The target is a WYL domain-containing protein from Thalassovita litoralis: MIADIGQILPEAEKLLELHQLYRPMRQYHTSEAEDARGLSVLHDACLFSRPVSFDYTDLKGQKTSRRVLPIEIVHPATGIQLLAWCEKRQAHRKFFVKEIHGLRVHAGDFSARRADLIQGAIEERQDWEDSY

The starting binder is a nanobody: EVQLLESGGGLVQPGGSLRLSCAASGRRLSVFELAWFRQAPGKERELVSEIYYRGVTDYADSVKGRFTISRDNSKNTLYLQMNSLKPEDTAVYYCNADYNFYEANVSYWGQGTLVTVSS

This is the structural model for those sequences.
Amino acid sequence: MIADIGQILPEAEKLLELHQLYRPMRQYHTSEAEDARGLSVLHDACLFSRPVSFDYTDLKGQKTSRRVLPIEIVHPATGIQLLAWCEKRQAHRKFFVKEIHGLRVHAGDFSARRADLIQGAIEERQDWEDSY
Amino acid sequence: EVQLLESGGGLVQPGGSLRLSCAASGRRLSVFELAWFRQAPGKERELVSEIYYRGVTDYADSVKGRFTISRDNSKNTLYLQMNSLKPEDTAVYYCNADYNFYEANVSYWGQGTLVTVSS
Repeated sequence: MIADIGQILPEAEKLLELHQLYRPMRQYHTSEAEDARGLSVLHDACLFSRPVSFDYTDLKGQKTSRRVLPIEIVHPATGIQLLAWCEKRQAHRKFFVKEIHGLRVHAGDFSARRADLIQGAIEERQDWEDSY
Repeated sequence: EVQLLESGGGLVQPGGSLRLSCAASGRRLSVFELAWFRQAPGKERELVSEIYYRGVTDYADSVKGRFTISRDNSKNTLYLQMNSLKPEDTAVYYCNADYNFYEANVSYWGQGTLVTVSS
């Protein structure tokens, strides 16, 4: 019981740090309606720490198949994005939700890794800020 | 601002080797997802190889076993070692540095270096 509370508090604190780093600059813009069901599936995968896979076209037009551990849905001005850990890349990436196709949720539960993954995302962001 | 400058292209016989370099300024290359692309005359630009943030590499099937991507963080330089070159490797080769996380969504490209493999 008490260990559960301690785990919850550290994860929540780290998640808040991540949200503050991603502080919205202004209301986000979506140029067309996004599939509410697909977005709801991603929200649930983040909430319940379930792995997902999908096909993705990046900004360079490269089409790839991705398997990721979804961390959070964020709403910057450039559109709705998924922040996720990519096992292939051993790093966090963001994915524009509108470019995600063939979304599948997999069996599994990465909740035990979640706090460390969130901390890793914060550290990757800091490395970027320090790269000048 | 990040600037990328490719070098090391040239004319080589089939079976030969070349090493491409991409020198960067403005930021440490280590924070980017780095790639080499190539574009042959009349064809679309295609991915050749990637090296990810934590050093994991990936290759197009057509170059696996012949090309090696690497980076030297102390020189802020990305490399492509190309061995066993074939005429179909003839193209302009481009260096690319991507960062797509948090509020940053940037992609930097070099101007390209020409590789010609004459048969």

Numbering is sequential along each chain, with no antibody scheme. The binder's CDR1 lies against the target's C-terminal helix, around D127, W128 and S131. Binder E33 and CDR2 face a basic patch of target K88, R89 and R93, while CDR3 pairs with the strand at target K94 and joins the framework around target K60. All structures and binding effects here are computed predictions, not measurements. Each design is compared with the template, the best design so far, which is initially the starting nanobody.

## Design 1: positions 28 and 96

R28S+N96D is predicted to be strongly unfavorable. Binder S28 keeps the backbone hydrogen bond to target S131 but loses arginine's salt bridge to D127. Binder D96 turns a hydrogen bond with target K60 into a salt bridge, while binder R54 loses its bridge to target E124. Either change could be responsible.

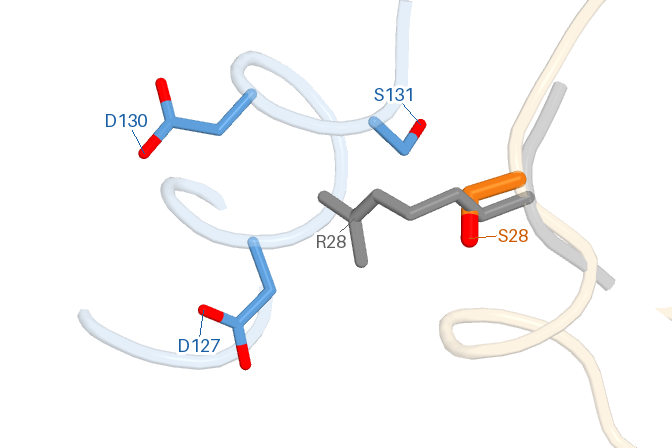
R28S, with the old side chain gray, the new one orange, and target D127, D130 and S131 blue. Dashes in these pictures mark polar contacts in a single prediction; the discussion ignores those that don't recur across predictions.

## Design 2: positions 33, 52, 54 and 100

The computed effect of E33Y+Y52R+R54N+N100Y on binding is severely unfavorable. The complex cannot be modelled reliably, so only the old contacts guide us. Binder E33 bridges target R89 and R93, and binder Y52 rests on K88 and R89. Removing an acid and adding an arginine plausibly suits this basic patch poorly.

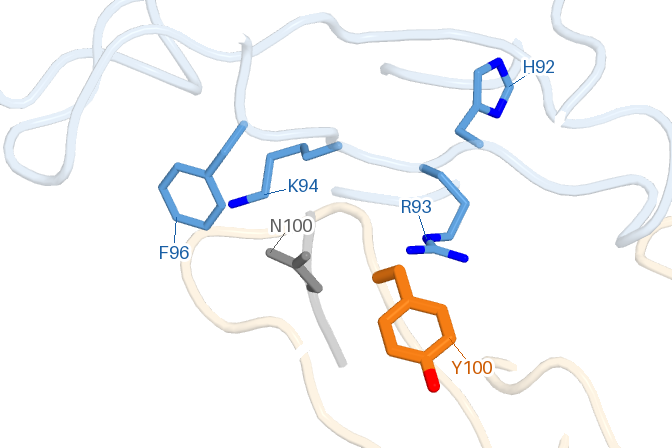
N100Y, shown with target H92, R93, K94 and F96.

## Design 3: positions 27 and 53

R27N+Y53D is expected to leave the nanobody far less able to bind. Again, no trustworthy placement emerges. In the template, binder R27 lies on target W128 and Y132, while binder Y53 covers A91 and E124 and hydrogen-bonds to D127. An aspartate beside those target acids may be repelled.

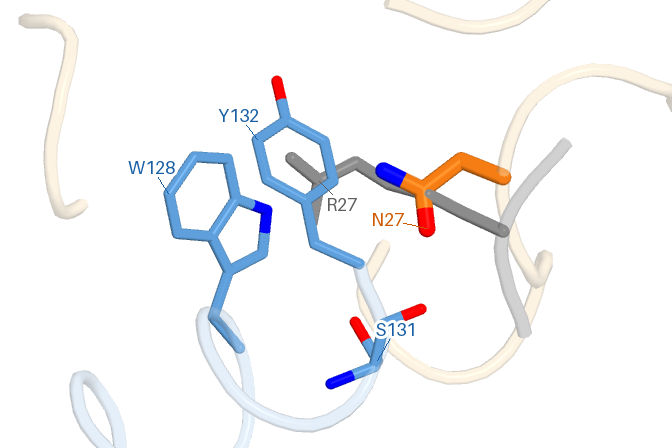
R27N, shown with target W128, S131 and Y132.

## Design 4: positions 26 and 27

Predicted binding after G26P+R27N is worse than the template's. Binder N27 still reaches target S131 and Y132 but gives up arginine's packing and hydrogen bond with W128, perhaps because it is too short. Position 26 only grazes the target either way, though proline could constrain the loop.

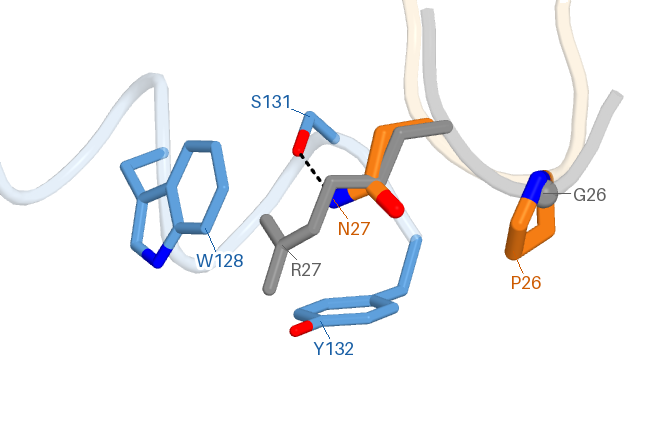
G26P+R27N beside target W128, S131 and Y132.

## Design 5: positions 33 and 103

E33I+E103L comes out as strongly unfavorable in the prediction. Binder I33 touches target R93 but cannot replace the salt bridges to R89 and R93, and binder R28 and Y53 lose their polar links to target D127. Position 103 stays peripheral, so the missing charge at 33 is the likelier cause.

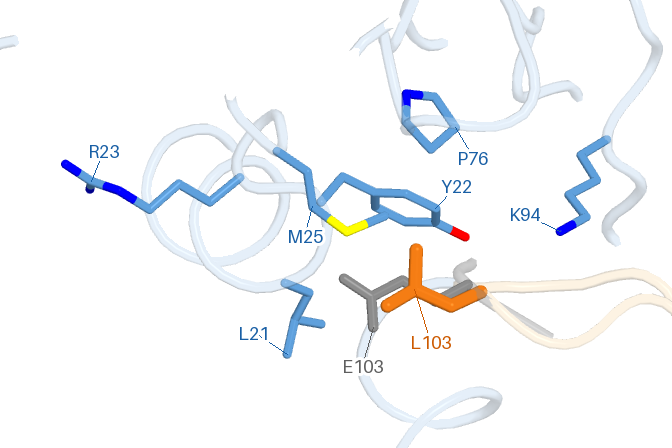
E103L near target L21, Y22, R23 and K94.

## Design 6: positions 31 and 52

The modelled effect of V31T+Y52Q on binding is unfavorable. Binder V31 fits against target D127, W128 and S131, whereas threonine keeps only W128. Binder Q52 holds target R89 but lets go of K88. Both positions become more polar and pack less, which may explain the decline.

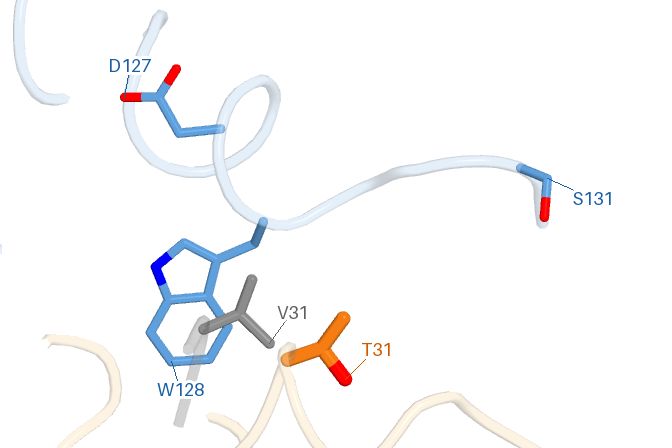
V31T against target D127, W128 and S131.

## Design 7: positions 34, 102, 104 and 107

L34V+Y102F+A104G+S107N is expected to leave binding about the same, and the template stays. Binder F102 loses tyrosine's hydrogen bonds but adds target L18 to its packing. Binder G104 gives up target W128, binder N107 settles against K60, and position 34 has no lasting contact. Gains and losses may cancel.

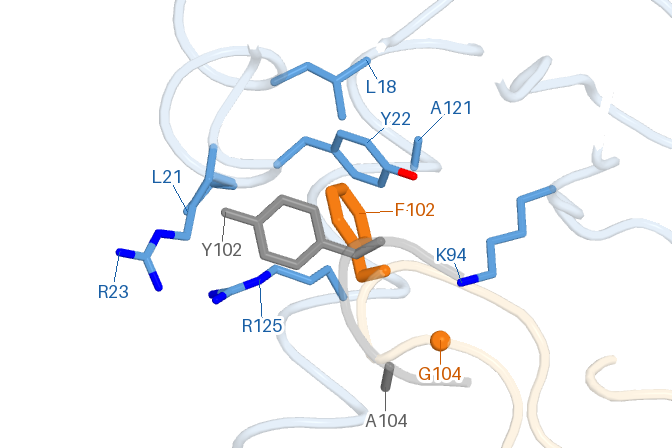
Y102F+A104G among target L18, L21, Y22, K94 and R125.

## Design 8: positions 52, 54, 99 and 101

Computed binding after Y52G+R54I+Y99F+F101Y falls far below the template's. Binder G52 abandons target K88 and R89, and binder I54 loses the salt bridge to E124 and the hydrogen bond to the Q90 backbone. Binder F99 keeps target W128, and Y101 adds a hydrogen bond to target A121, so suspicion falls mainly on CDR2.

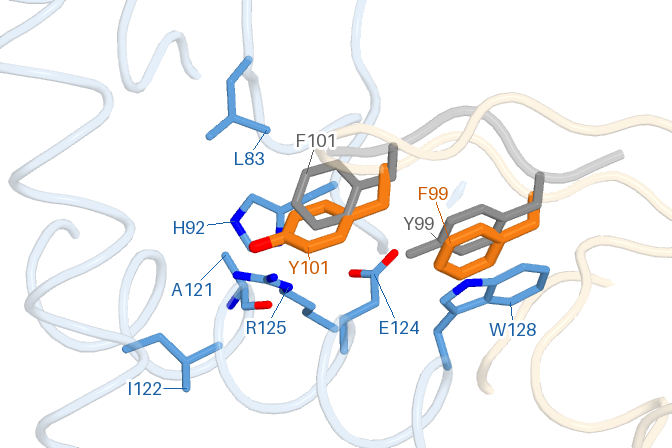
Y99F+F101Y with target L83, H92, A121, E124 and W128.

## Design 9: positions 50, 58, 102 and 104

For E50W+D58N+Y102W+A104Q, the prediction is unfavorable. Binder N58 loses the salt bridge to target K88, and binder W50 finds no stable partner. In CDR3, W102 and Q104 largely preserve the old packing. Removing acids near the target's basic patch is a plausible cost.

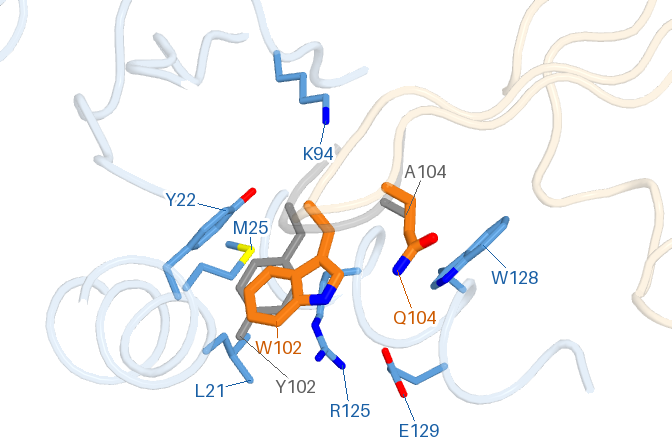
Y102W+A104Q with target L21, Y22, K94, R125 and W128.

## Design 10: positions 56, 101, 103 and 107

The predicted effect of V56I+F101G+E103D+S107N on binding is favorable, and this design becomes the template. Where binder E103 hardly engages, D103 forms a salt bridge with target R125, despite nearby target E129. Binder I56 now reaches target Q90, and binder N107 lies against K60.

Surprisingly, the gain comes even though G101 surrenders phenylalanine's packing on target L83, H92, R93 and A121. Binder Y102 moves onto L83, suggesting that glycine lets the loop resettle, but no single change can take the credit.

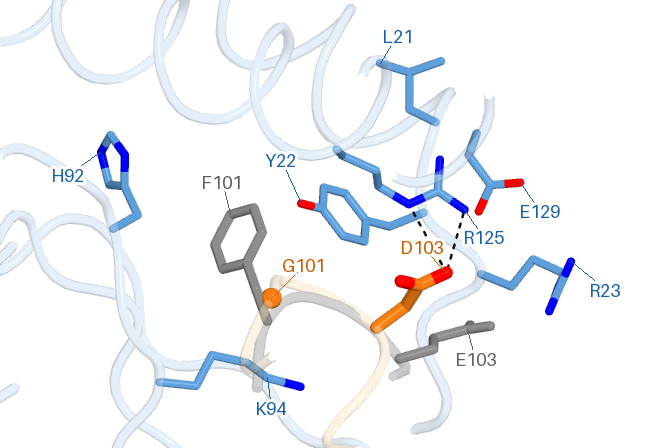
F101G+E103D among target Y22, H92, K94, R125 and E129.

## Design 11: positions 102 and 105

Y102F+N105D is expected to leave the nanobody about as able to bind, so neither change is kept. Binder F102 trades target V74 and L83 for L21, A121 and R125. Binder D105 gains a salt bridge to target K94, while binder D103 loses packing on R125. The new ion pair brings no evident net benefit.

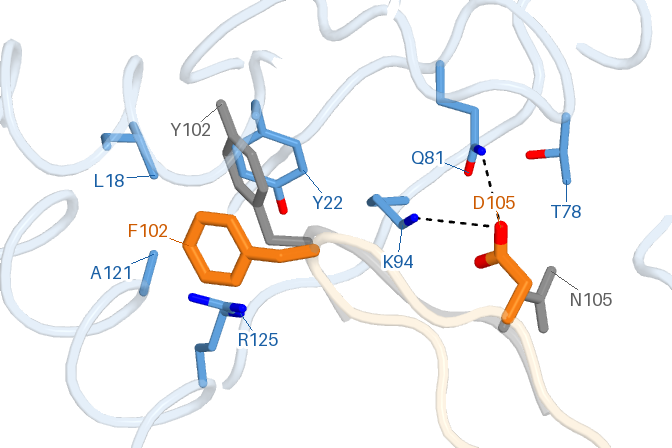
Y102F+N105D with target L18, Y22, K94, A121 and R125.

## Design 12: positions 33 and 102

Modelled binding after E33D+Y102M is better than the template's, and both changes are carried forward. Binder D33 keeps the bridges to target R89 and R93 on a shorter side chain, and binder Y52 gains a hydrogen bond to R89. Binder M102 leaves target V74 and L83 for L21, A121 and R125. A less mobile acid or a more adaptable hydrophobe could be helping. Notably, binder R28 loses its bridge to target D127 even as the design improves.

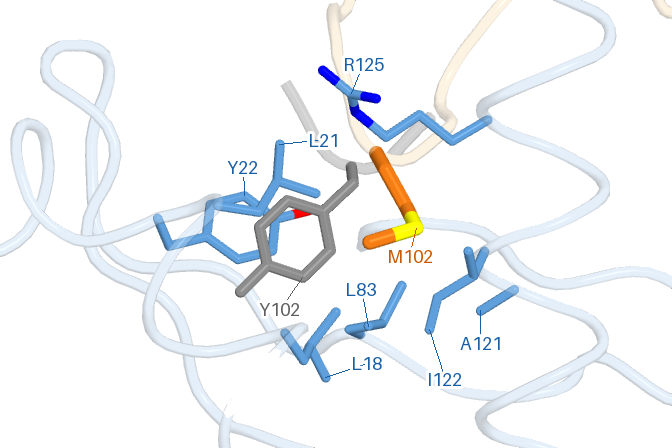
Y102M among target L18, L21, Y22, L83, A121 and R125.

## Design 13: positions 33 and 56

D33G+I56L is computed to be strongly unfavorable. Glycine removes the binder's salt bridges from position 33 to target R89 and R93, and binder L56 only brushes target Q90, where isoleucine packs. The lost acid is the likelier culprit, in line with the designs carrying E33Y and E33I.

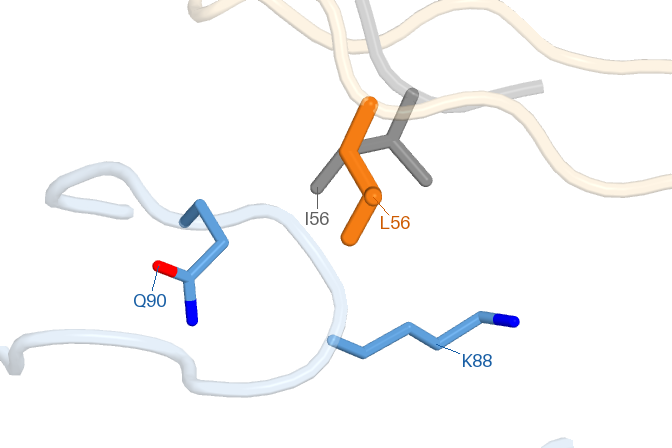
I56L beside target K88 and Q90.

## Design 14: positions 28, 52, 53 and 101

The expected effect of R28H+Y52W+Y53W+G101A on binding is heavily unfavorable. The tryptophans preserve the tyrosines' packing but lose their hydrogen bonds to target R89 and D127. Binder H28 drops a hydrogen bond to the target D130 backbone, and binder A101 loses glycine's backbone bond to K94. Added bulk seems a poor substitute for these polar contacts.

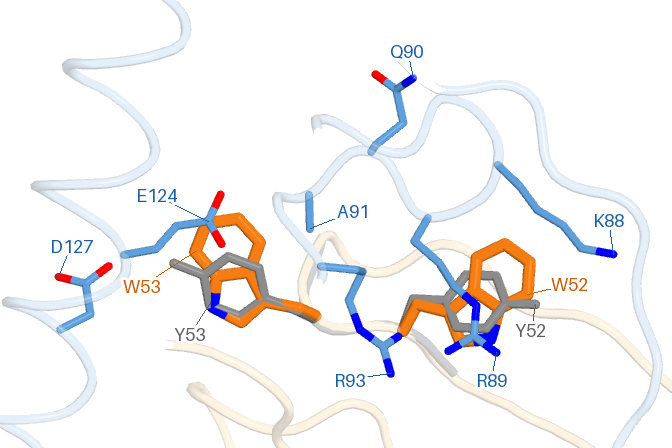
Y52W+Y53W facing target K88, R89, A91, E124 and D127.

## Design 15: positions 99 and 107

Y99R+N107V is predicted to leave the nanobody less able to bind. Locally it looks fine: binder R99 keeps target W128 and adds a hydrogen bond to the E124 backbone, while binder V107 rests on K60. However, binder D103 loses its bridge to target R125, possibly because another arginine now sits nearby.

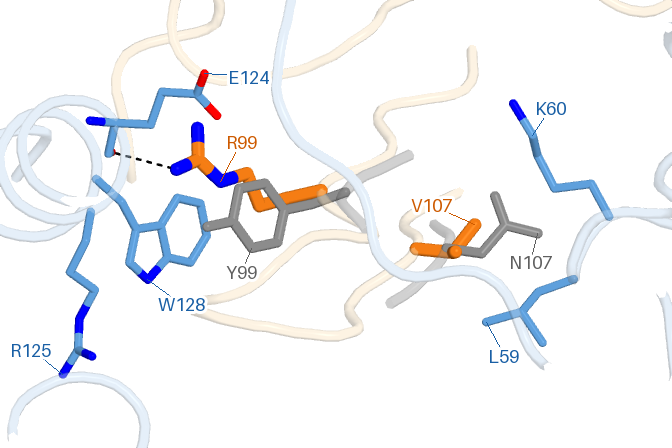
Y99R+N107V with target K60, E124, R125 and W128.

## Design 16: positions 28 and 52

Predicted binding after R28L+Y52M improves on the template's, making this the new template. Binder L28 retains the packing and backbone pairing with target S131, and binder M52 still lies along target K88 and R89, although both lose side-chain hydrogen bonds. Binder E50 gains a salt bridge to K88, perhaps because the slimmer methionine gives it access.

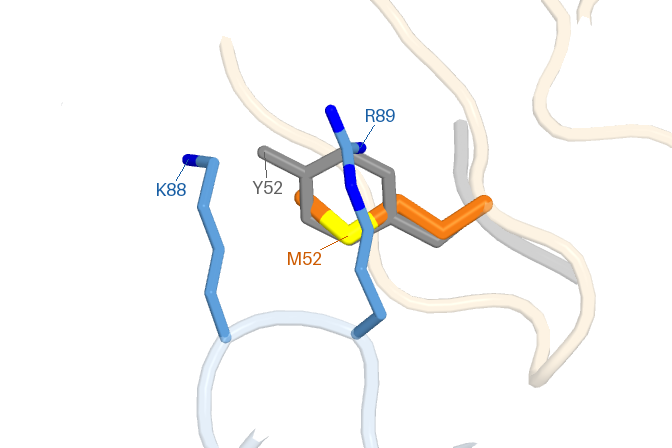
Y52M against target K88 and R89.

## Design 17: positions 31 and 32

V31L+F32L is strongly unfavorable in the model. Binder L31 keeps target D127 and S131 but slips off W128, while binder L32 still meets W128, now without an aromatic ring. So large a penalty for conservative changes suggests that shape matters closely around this tryptophan.

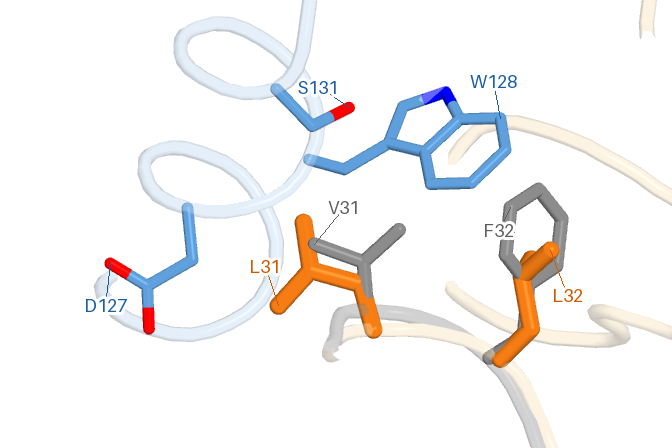
V31L+F32L beside target D127, W128 and S131.

## Design 18: positions 28 and 33

The computed effect of L28F+D33Q on binding is strongly unfavorable. Binder F28 makes the same contacts with target S131 as leucine. Binder Q33 still reaches target R89 and R93, but with neutral hydrogen bonds in place of salt bridges, which points to the charge itself as important.

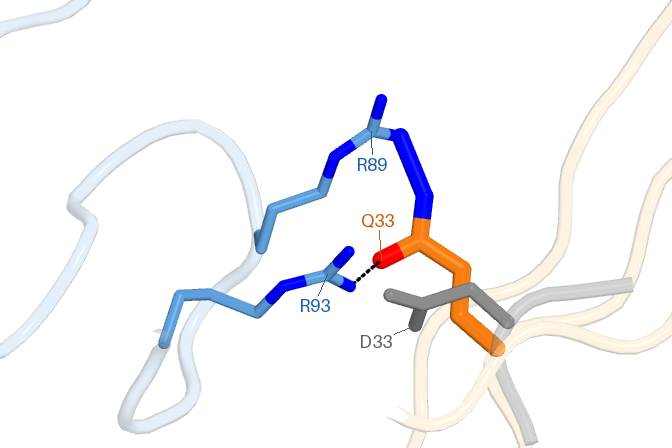
D33Q facing target R89 and R93.

## The resulting nanobody

The best overall is design 16: EVQLLESGGGLVQPGGSLRLSCAASGRLLSVFDLAWFRQAPGKERELVSEIMYRGITDYADSVKGRFTISRDNSKNTLYLQMNSLKPEDTAVYYCNADYNGMDANVNYWGQGTLVTVSS

It carries R28L+E33D+Y52M+V56I+F101G+Y102M+E103D+S107N and is predicted to bind far better than the starting nanobody, with a confidently modelled interface.

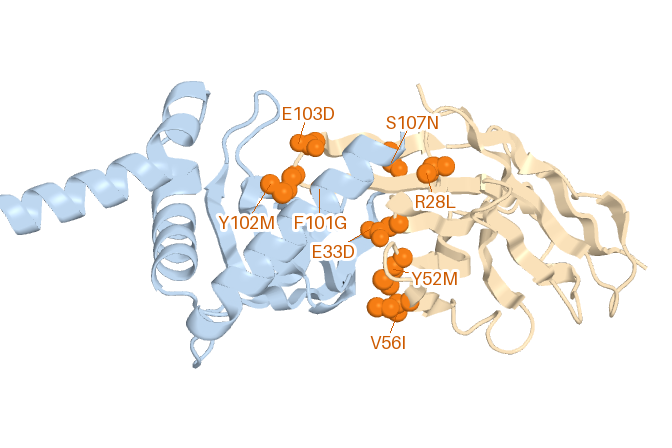
The whole final complex, with the target pale blue, the binder pale orange and the changed side chains as orange spheres.

## What this target wants

The changes always come in groups, so preferences at single positions are inferences. Most consistently, the predictions favor an acid at binder position 33, facing target R89 and R93: every design without one fares far worse. Binder E50 and a packing side chain at 52, methionine or tyrosine, complete the cover of this basic patch.

Around target W128, the predictions favor a long arginine at binder 27, a compact valine at 31 and aromatics at 32 and 99. Binder Y53 and R54 supply a hydrogen bond to target D127 and a salt bridge to E124, with binder I56 against Q90. In CDR3, the favored arrangement pairs the N100 backbone with target K94, followed by glycine at 101, a hydrophobe such as methionine at 102, and aspartate at 103 for target R125. Binder D98 and N107 attend to target K60, and position 28 needs no positive charge.

The predictions argue against removing acids near the basic patch, shortening binder R27 or R54, replacing Y53, or reshaping the binder's close fit around target W128.